# Interface substitutions in a minibinder designed against 3-hydroxyacyl-ACP dehydratase

The starting design was a 70-residue minibinder that laid its third helix across 3-hydroxyacyl-ACP dehydratase, with helices 1 and 2 adding flanking contacts. All structures and binding outcomes described here were computed rather than measured.

Target sequence: MFIHSDDITAYIPQRPPIVMIDGIKAVDGPVIRTGFHIAADNIFVEDGKLAAPGLMENIAQTAAARIGYIARQENQPVPLGFIGAVKDLEIFELPPAGADIETTTEIGGTVFNATMVVGKVTLDGKLMAQCEMKIFANPQL

Starting binder sequence: SRKNRLSLSEAKREAKEMLLKKFGISEEEADEIVDEAVKIVKEIEGDESDEIDLLVLLRAAFSIVYWRHR

This is the structural model for those sequences.
């Protein structure tokens, strides 16, 4: 763990109320791992569980955090990004409010201006959700 | 994936409702963001159908929100 939650917004463009990662636990080449505590009042918590849009945001922000980490290491602005496609989103179980989830994303490659990403969300080692997504970077002016 | 595919009209309505409820933006801005998100998703997927994946649409819409409000 070398990036803690104190200032995760230095590494992602998202801001409250849609910050869905607490900190970076590891960065290893194309792979990043993040942690997130699911507060009961999180905007994506429904019926005591983190809903599908929240899981999607958590995965997307995990991938964005790696991009932001690299940009800051190179003294560059943190880029803004889109998710352009989500394929094979599988939710095996919705994590409950109060849980601490871990999320990994692995960067696959770049097609045009899109980065291919595979994401996985775990709770205590149990796979909760996974997906493929395509992230487009949007240049800052 | 087919899990969250809705008709375009239904998906746009759901996405707009989410934006209004969660982000406190105006109805006019929500309409603009949803329309922009649909264009982006349809162009990227090359999909001419009258359906769209709601989660993909929502993610694109969320990205436009934080772009506009940076």
């Amino acid at each position: 763990m070398f990036i803690h939650s104190d200032d995760i917004t230095a590494y992602i463009p998202q801001r409250p109320p849609i910050v869905m990662i607490d900190g970076i636990k590891a960065v290893d080449g194309p792979v990043i791992r993040t942690g997130f505590h699911i507060a009961a009042d999180n905007i994506f918590v429904e019926d005591g569980k983190l809903a599908a849009p929240g899981l999607m945001e958590n995965i997307a922000q995990t991938a964005a955090a790696r991009i932001g980490y690299i940009a800051r290491q190179e003294n560059q602005p943190v880029p803004l990004g889109f998710i352009g496609a989500v394929k094979d989103l599988e939710i095996f179980e919705l994590p409950p409010a109060g849980a601490d989830i871990e999320t990994t994303t692995e960067i696959g490659g770049t097609v045009f201006n899109a980065t291919m990403v595979v994401g996985k969300v775990t709770l205590d080692g149990k796979l909760m959700a996974q997906c493929e997504m395509k992230i487009f970077a949007n240049p800052q002016l | 994936s087919r899990k969250n595919r809705l008709s375009l009209s239904e998906a746009k309505r759901e996405a707009k409702e989410m934006l209004l409820k969660k982000f406190g933006i105006s109805e006019e801005e929500a309409d603009e963001i949803v329309d922009e998100a649909v264009k982006i998703v349809k162009e990227i997927e090359g999909d001419e159908s009258d359906e769209i994946d709601l989660l993909v649409l929502l993610r694109a819409a969320f990205s436009i929100v934080y772009w506009r409000h940076r």

Midway along helix 3, binder R59 formed a salt bridge with target E57, while binder L55 and F62 met target M56 and F44, respectively. Binder V56, S63 and W67 followed the target's L80–A85 segment, and binder Y66 and R70 reached its P13–I18 loop. Every substitution below was made in the binder, on the running best.

## Helix 3 and its flanking helices

Trial 1 combined V56F and A60K. V56 had rested on target G84 and A85, and A60 had grazed target F82. Once both substitutions were made, the predicted interaction was undermined. The binder could not be placed reliably, so crowding by the larger side chains remained a conjecture.

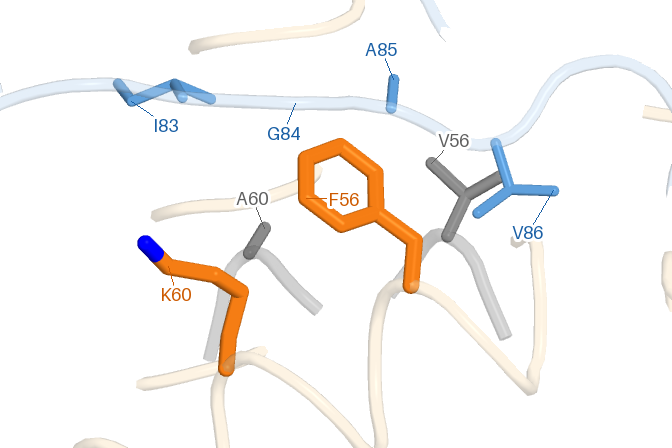
V56F and A60K near target I83–V86, with old side chains gray, new ones orange and target residues blue. Each close-up shows one of several predicted models, with close polar atoms joined by dashes; some don't hold up in repeat predictions, and the text doesn't count them.

Trial 2 introduced K22Y and W67Y, where K22 had brushed target I43 and W67 had lain against target L80. The model suggested that affinity stayed about where it was. Y22 met target I43 and F44, Y67 added target L141, and binder K21 paired with target E46. Binder I40 left target F82, perhaps offsetting these additions. The starting design was retained.

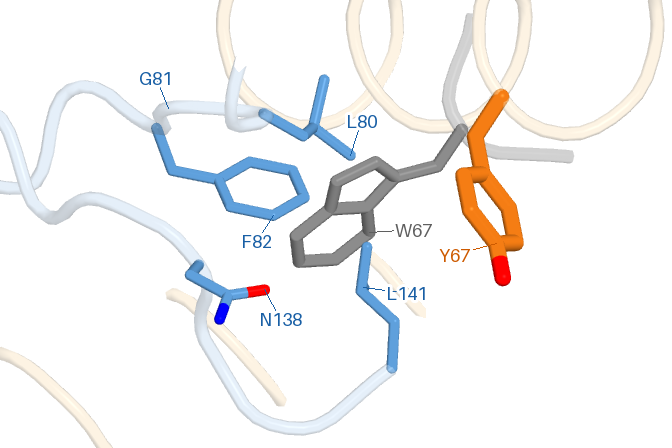
W67Y beside target L80, F82 and L141.

Trial 3 made I44W and S63M, at residues that had contacted target F136 and F82, respectively. With both included, the binder was expected to track the running best closely. Its placement was too uncertain to interpret, and neither substitution was kept.

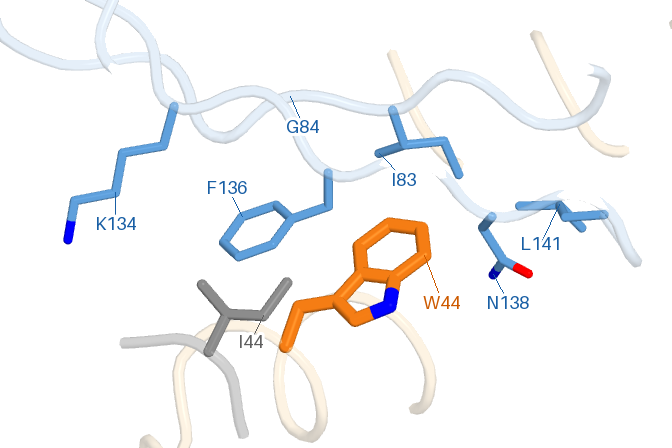
I44W near target I83, K134 and F136.

Trial 4 paired I40M with Y66Q. I40 had touched target F82, and Y66 target P13, Q14 and I18. Predicted binding improved, and both were carried forward. M40 moved to target I83, while Q66 kept target I18 and hydrogen-bonded to the backbone of target R15. An amide plausibly suited this loop's available backbone, although its effect was not isolated.

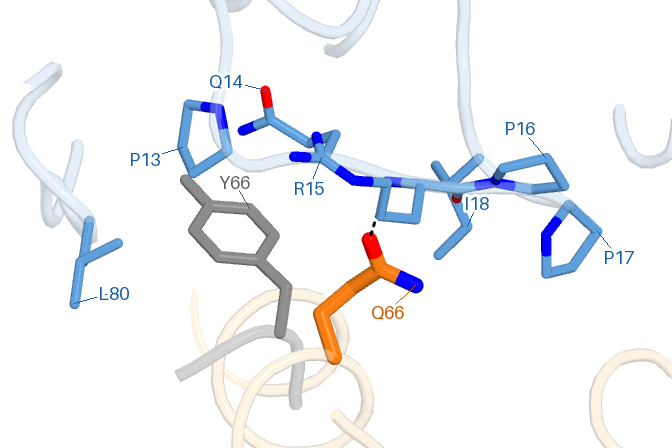
Y66Q against the target's P13–I18 loop.

Trial 5 combined K22F, V56F and Q66Y. K22 had contacted target I43, hydrogen-bonded to its backbone and formed a salt bridge with target E46. V56 had touched target A85 and V86, and Q66 target R15 and I18. The set was a predicted loss for binding. F22, F56 and Y66 retained only target I43, A85 and I18, respectively, suggesting that aromatic bulk did not replace the polar bonds.

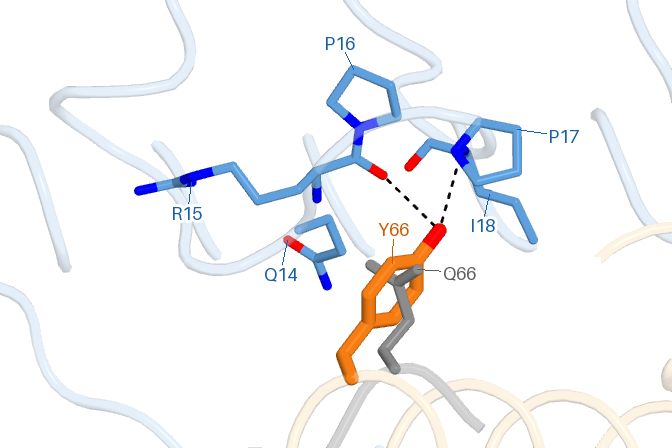
Q66Y beside target Q14–I18.

Trial 6 made K22Y and R59I. K22 had engaged target I43 and E46, and R59 target M56, E57 and A60. The pair probably impaired binding, according to the prediction. No dependable structure emerged, but neither replacement had the positive charge needed for the former salt bridges.

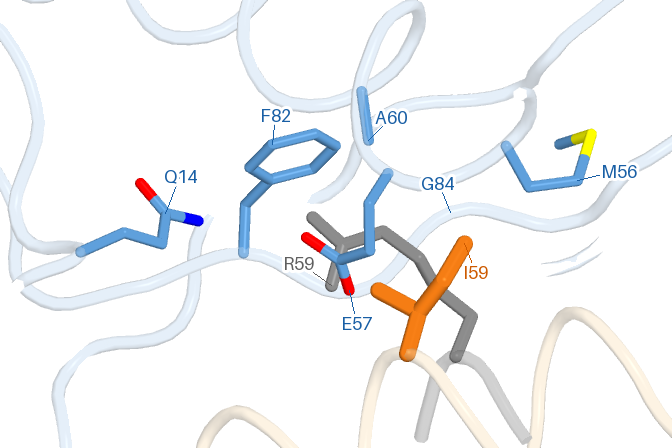
R59I near target M56, E57 and A60.

## The ends of helix 3 and the target's P13–I18 loop

Trial 7 introduced D53H and W67E. D53 had lacked a steady contact, and W67 had leaned on target L141. Once these were made, the predicted interaction was greatly strengthened, and both entered the running best. H53 met target V86, binder Q66 added target Q14, and E67 had no stable partner. These modest changes did not explain the size of the gain.

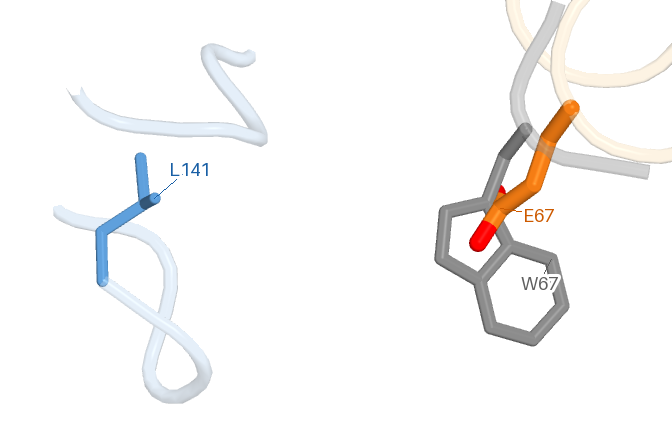
W67E beside target L141.

Trial 8 combined Q66I and R70D. Q66 had lain along target Q14, R15 and I18, with R70 near the like-charged target R15. The model suggested lower affinity than before. I66 kept only target I18, and D70 found no lasting partner. Any relief of repulsion was apparently outweighed by reduced contact with the loop.

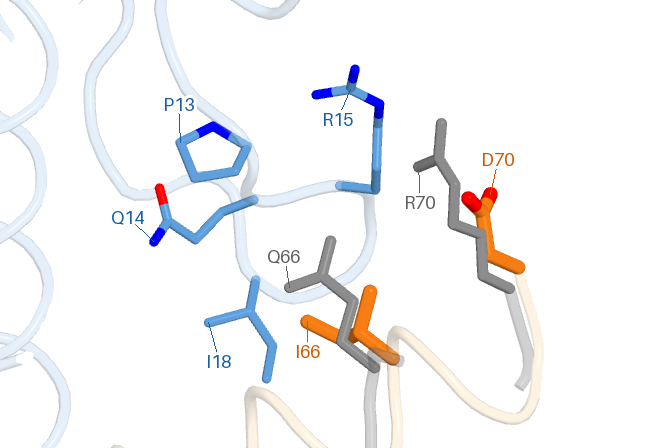
Q66I and R70D near target P13, Q14, R15 and I18.

Trial 9 made S9E, I44L and Q66Y. S9 had no steady contact, I44 had touched target I83 and F136, and Q66 target Q14, R15 and I18. With these included, the binder was expected to fall far short of the running best. E9 stayed free and L44 kept the same partners, but Y66 lost target R15, making it the likeliest cause.

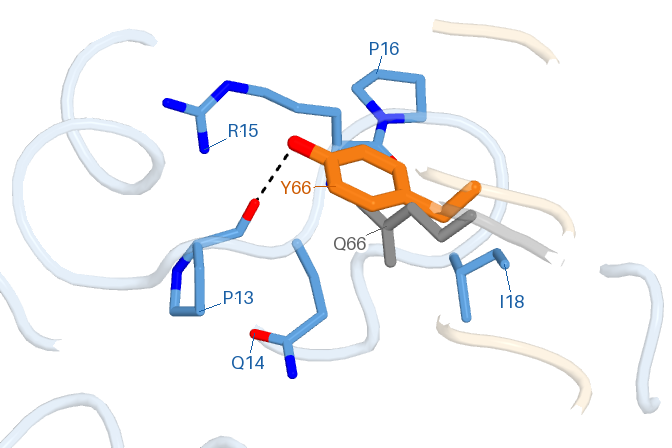
Q66Y alongside target Q14, R15 and I18.

## The central patch and its margins

Trial 10 paired R59F with F62L. R59 had bridged to target E57 and touched target A60, while F62 had covered target F44, P53 and E57. Predicted binding deteriorated sharply. F59 added target I83 and G84 but forfeited the salt bridge. L62 exchanged target P53 for I18, and binder L58 also left that proline. Extra nonpolar contact seemingly could not replace the charge pair.

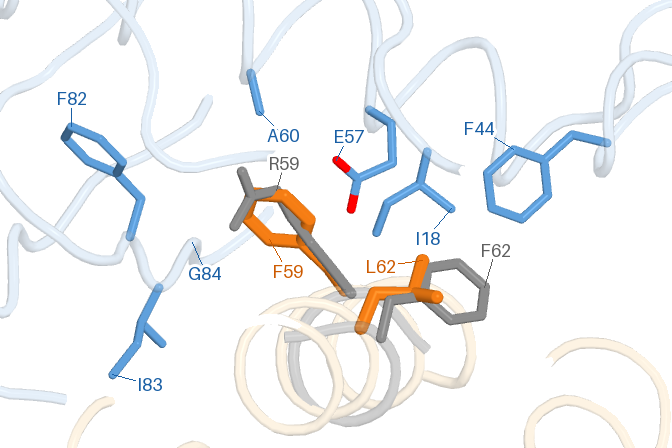
R59F and F62L among target I18, F44, E57 and I83.

Trial 11 combined D31E, at a position without steady contact, with Q66L, at the residue spanning target Q14, R15 and I18. This was a computed loss for binding. E31 remained unengaged, and although binder F62 gained target I18, L66 retained only that residue, again suggesting that the loop preferred glutamine.

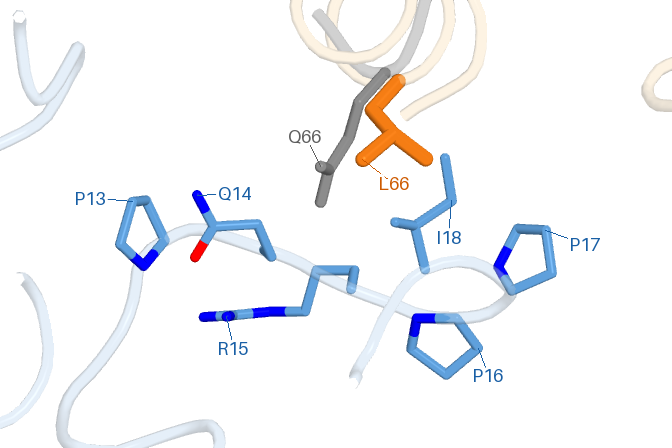
Q66L against the target's P13–I18 loop.

Trial 12 introduced K22N, V56Y and E67Y. K22 had held target I43 and E46, V56 had met target A85 and V86, and E67 had been free. By prediction, the set probably impaired binding severely. The binding geometry was unresolved, leaving lost charge at position 22 and bulk at 56 as possible causes.

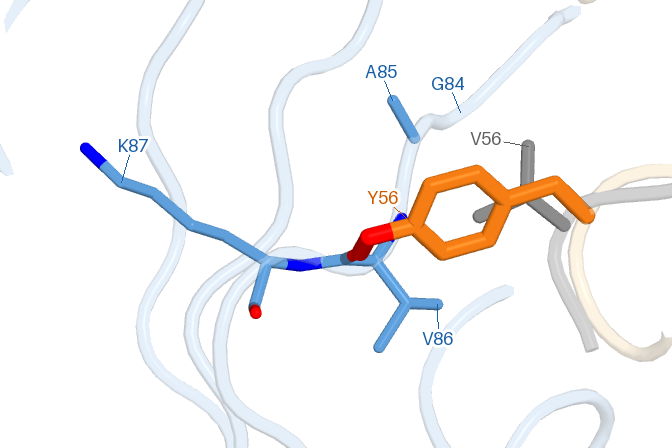
V56Y near target G84–K87.

Trial 13 made K22R and L55K. K22 had engaged target I43 and E46, and L55 had nestled among target A52, P53 and M56. Once both were made, the predicted interaction was badly undermined. No trustworthy arrangement was obtained, but burying lysine in that nonpolar patch would plausibly be costly.

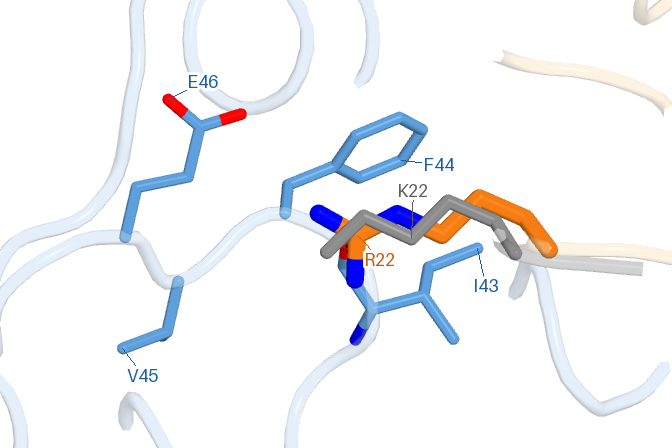
K22R beside target I43–E46.

Trial 14 combined F23M and L55I. F23 had contacted target I18 and I43, and L55 target A52, P53 and M56. The model suggested much lower affinity. M23 traded target I43 for P17, I55 kept only target M56, and binder F62 exchanged target E57 for I18. Isoleucine branches nearer the backbone than leucine and may have filled the patch poorly.

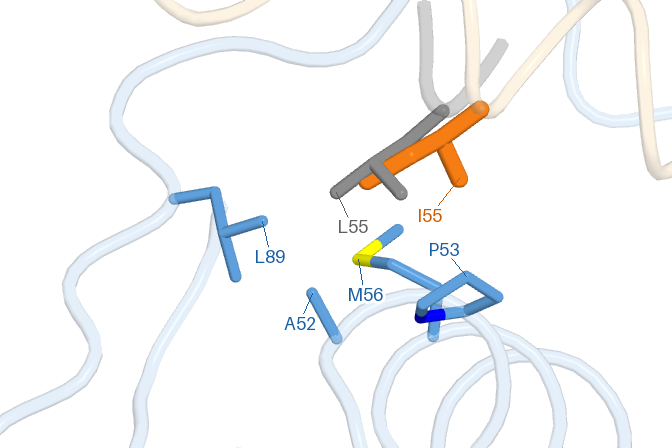
L55I near target A52, P53, M56 and L89.

Trial 15 paired L55Y with V56I. L55 had occupied that same patch, and V56 had touched target A85 and V86. With both included, the binder was expected to underperform the running best. Y55 added target L89, I56 added target G84, and binder H53 hydrogen-bonded to the backbone of target V86. Apart from binder L58 leaving target P53, the contacts offered no explanation.

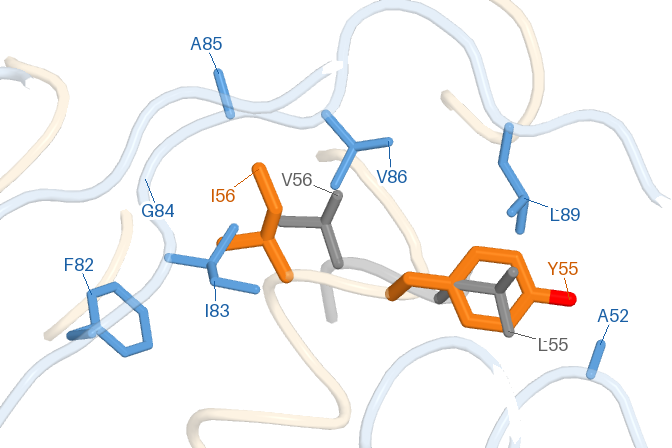
L55Y and V56I among target A52, G84, V86 and L89.

## The target's G81–V86 strand and surrounding surfaces

Trial 16 introduced M40I, A60N and S63V. M40 had only skimmed target I83, and A60 and S63 had no steady partners. Predicted binding improved, and all three were kept. The restored I40 met target F82, V63 covered target L80 and F82, and N60 contacted target F82 and I83, hydrogen-bonding to the latter's backbone. Binder E45 also formed a salt bridge with target K134. Fuller engagement of the strand probably outweighed looser packing of binder Q66.

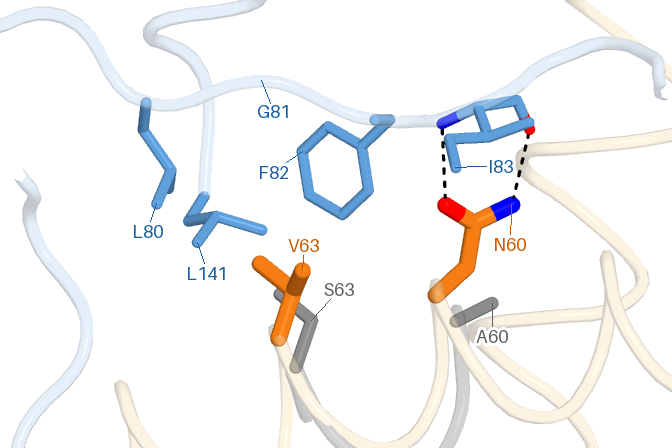
A60N and S63V along target L80–I83.

Trial 17 made H53F, F62M and Q66I. H53 had grazed target V86, F62 had spanned target I18, F44, P53 and E57, and Q66 had engaged target I18 and the R15 backbone. The set was a large predicted loss for binding. F53 had no steady contact, M62 kept only target I18, and I66 scarcely reached target P13. The binder shifted, gaining backbone hydrogen bonds to target G84 and V86 but losing its K22 contacts, which suggested that the replaced residues had helped fix its orientation.

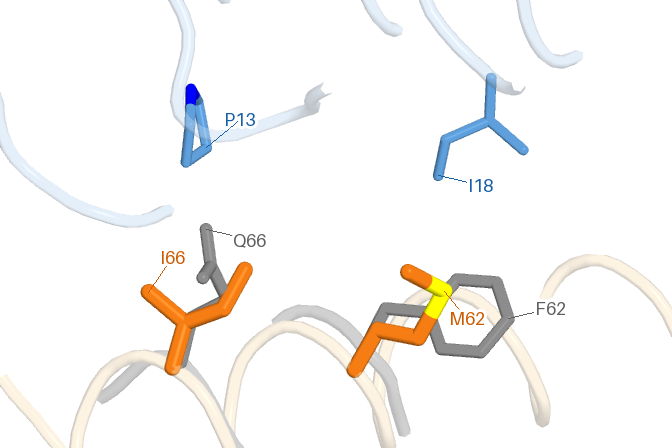
F62M and Q66I near target P13 and I18, with the old binder superposed on the new pose.

Trial 18 combined N4Y and I44L. N4 had brushed target L89, and I44 had rested on target F136. The pair probably improved binding, as modelled, and was carried forward. Y4 lay against target A52 and L89, while L44 reached target G84, F136 and P139. Either or both may have helped by burying more peripheral surface.

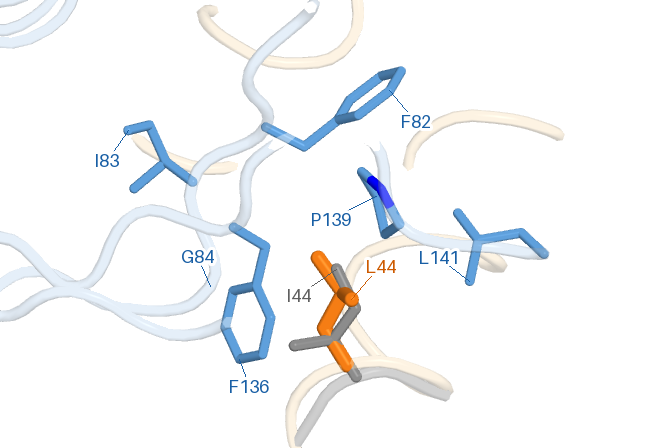
I44L among target G84, F136 and P139.

Trial 19 paired L58F with F62L. L58 had touched target P53, and F62 target I18, F44 and E57. Once both were made, the predicted interaction was roughly preserved, and the running best stood. L62 kept the same partners and F58 added target F44, so one ring may have compensated for the other. This tolerance pointed toward R59F as the larger liability in trial 10.

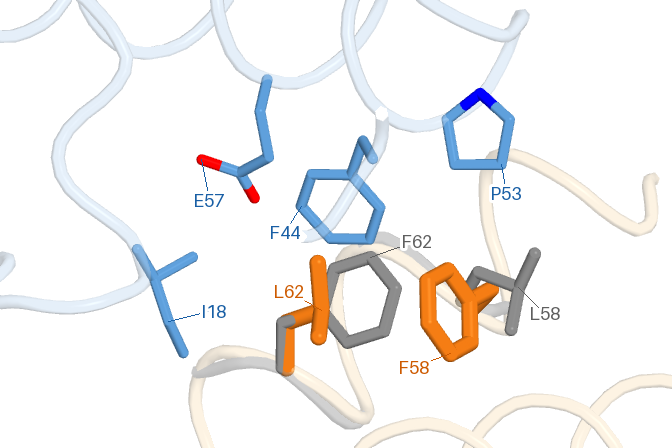
F62L and L58F near target I18, F44, P53 and E57.

## The interface as a whole

The best design came from trial 18 and was predicted to bind far better than the starting design. It carried N4Y, I44L, D53H, A60N, S63V, Y66Q and W67E, and its interface was modelled with confidence.

Final binder sequence: SRKYRLSLSEAKREAKEMLLKKFGISEEEADEIVDEAVKIVKELEGDESDEIHLLVLLRNAFVIVQERHR

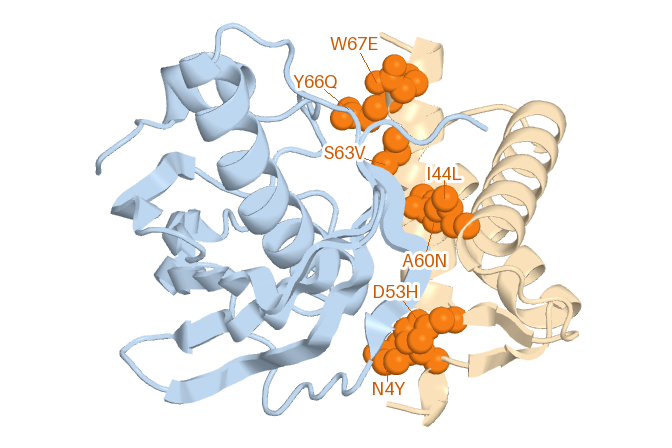
The final complex, with the target pale blue, the binder pale orange and side chains differing from the start as orange spheres.

Because substitutions were always grouped, preferences at single positions remained inferences. Along binder helix 3, the predictions favored arginine at 59 against target E57, leucine at 55 on target A52, P53 and M56, a compact valine at 56, and hydrophobic residues at 58 and 62 over target P53 and F44. They favored amides where target backbone was available, with binder N60 at target I83 and binder Q66 at target R15. Around this core, the preferred design paired binder K22 and E45 with target E46 and K134, and covered nonpolar edges with binder Y4, F23, I40, L44 and V63. Binder H53 and E67 were favored together, for unclear reasons.

The predictions disfavored designs with aromatic residues at binder position 56, uncharged residues at 59, aliphatic or aromatic residues at 66, or replacements for L55 or the salt-bridged K22. Added contact alone did not ensure better predicted binding, which appeared to depend on matching shape while keeping charge pairs and backbone hydrogen bonds intact.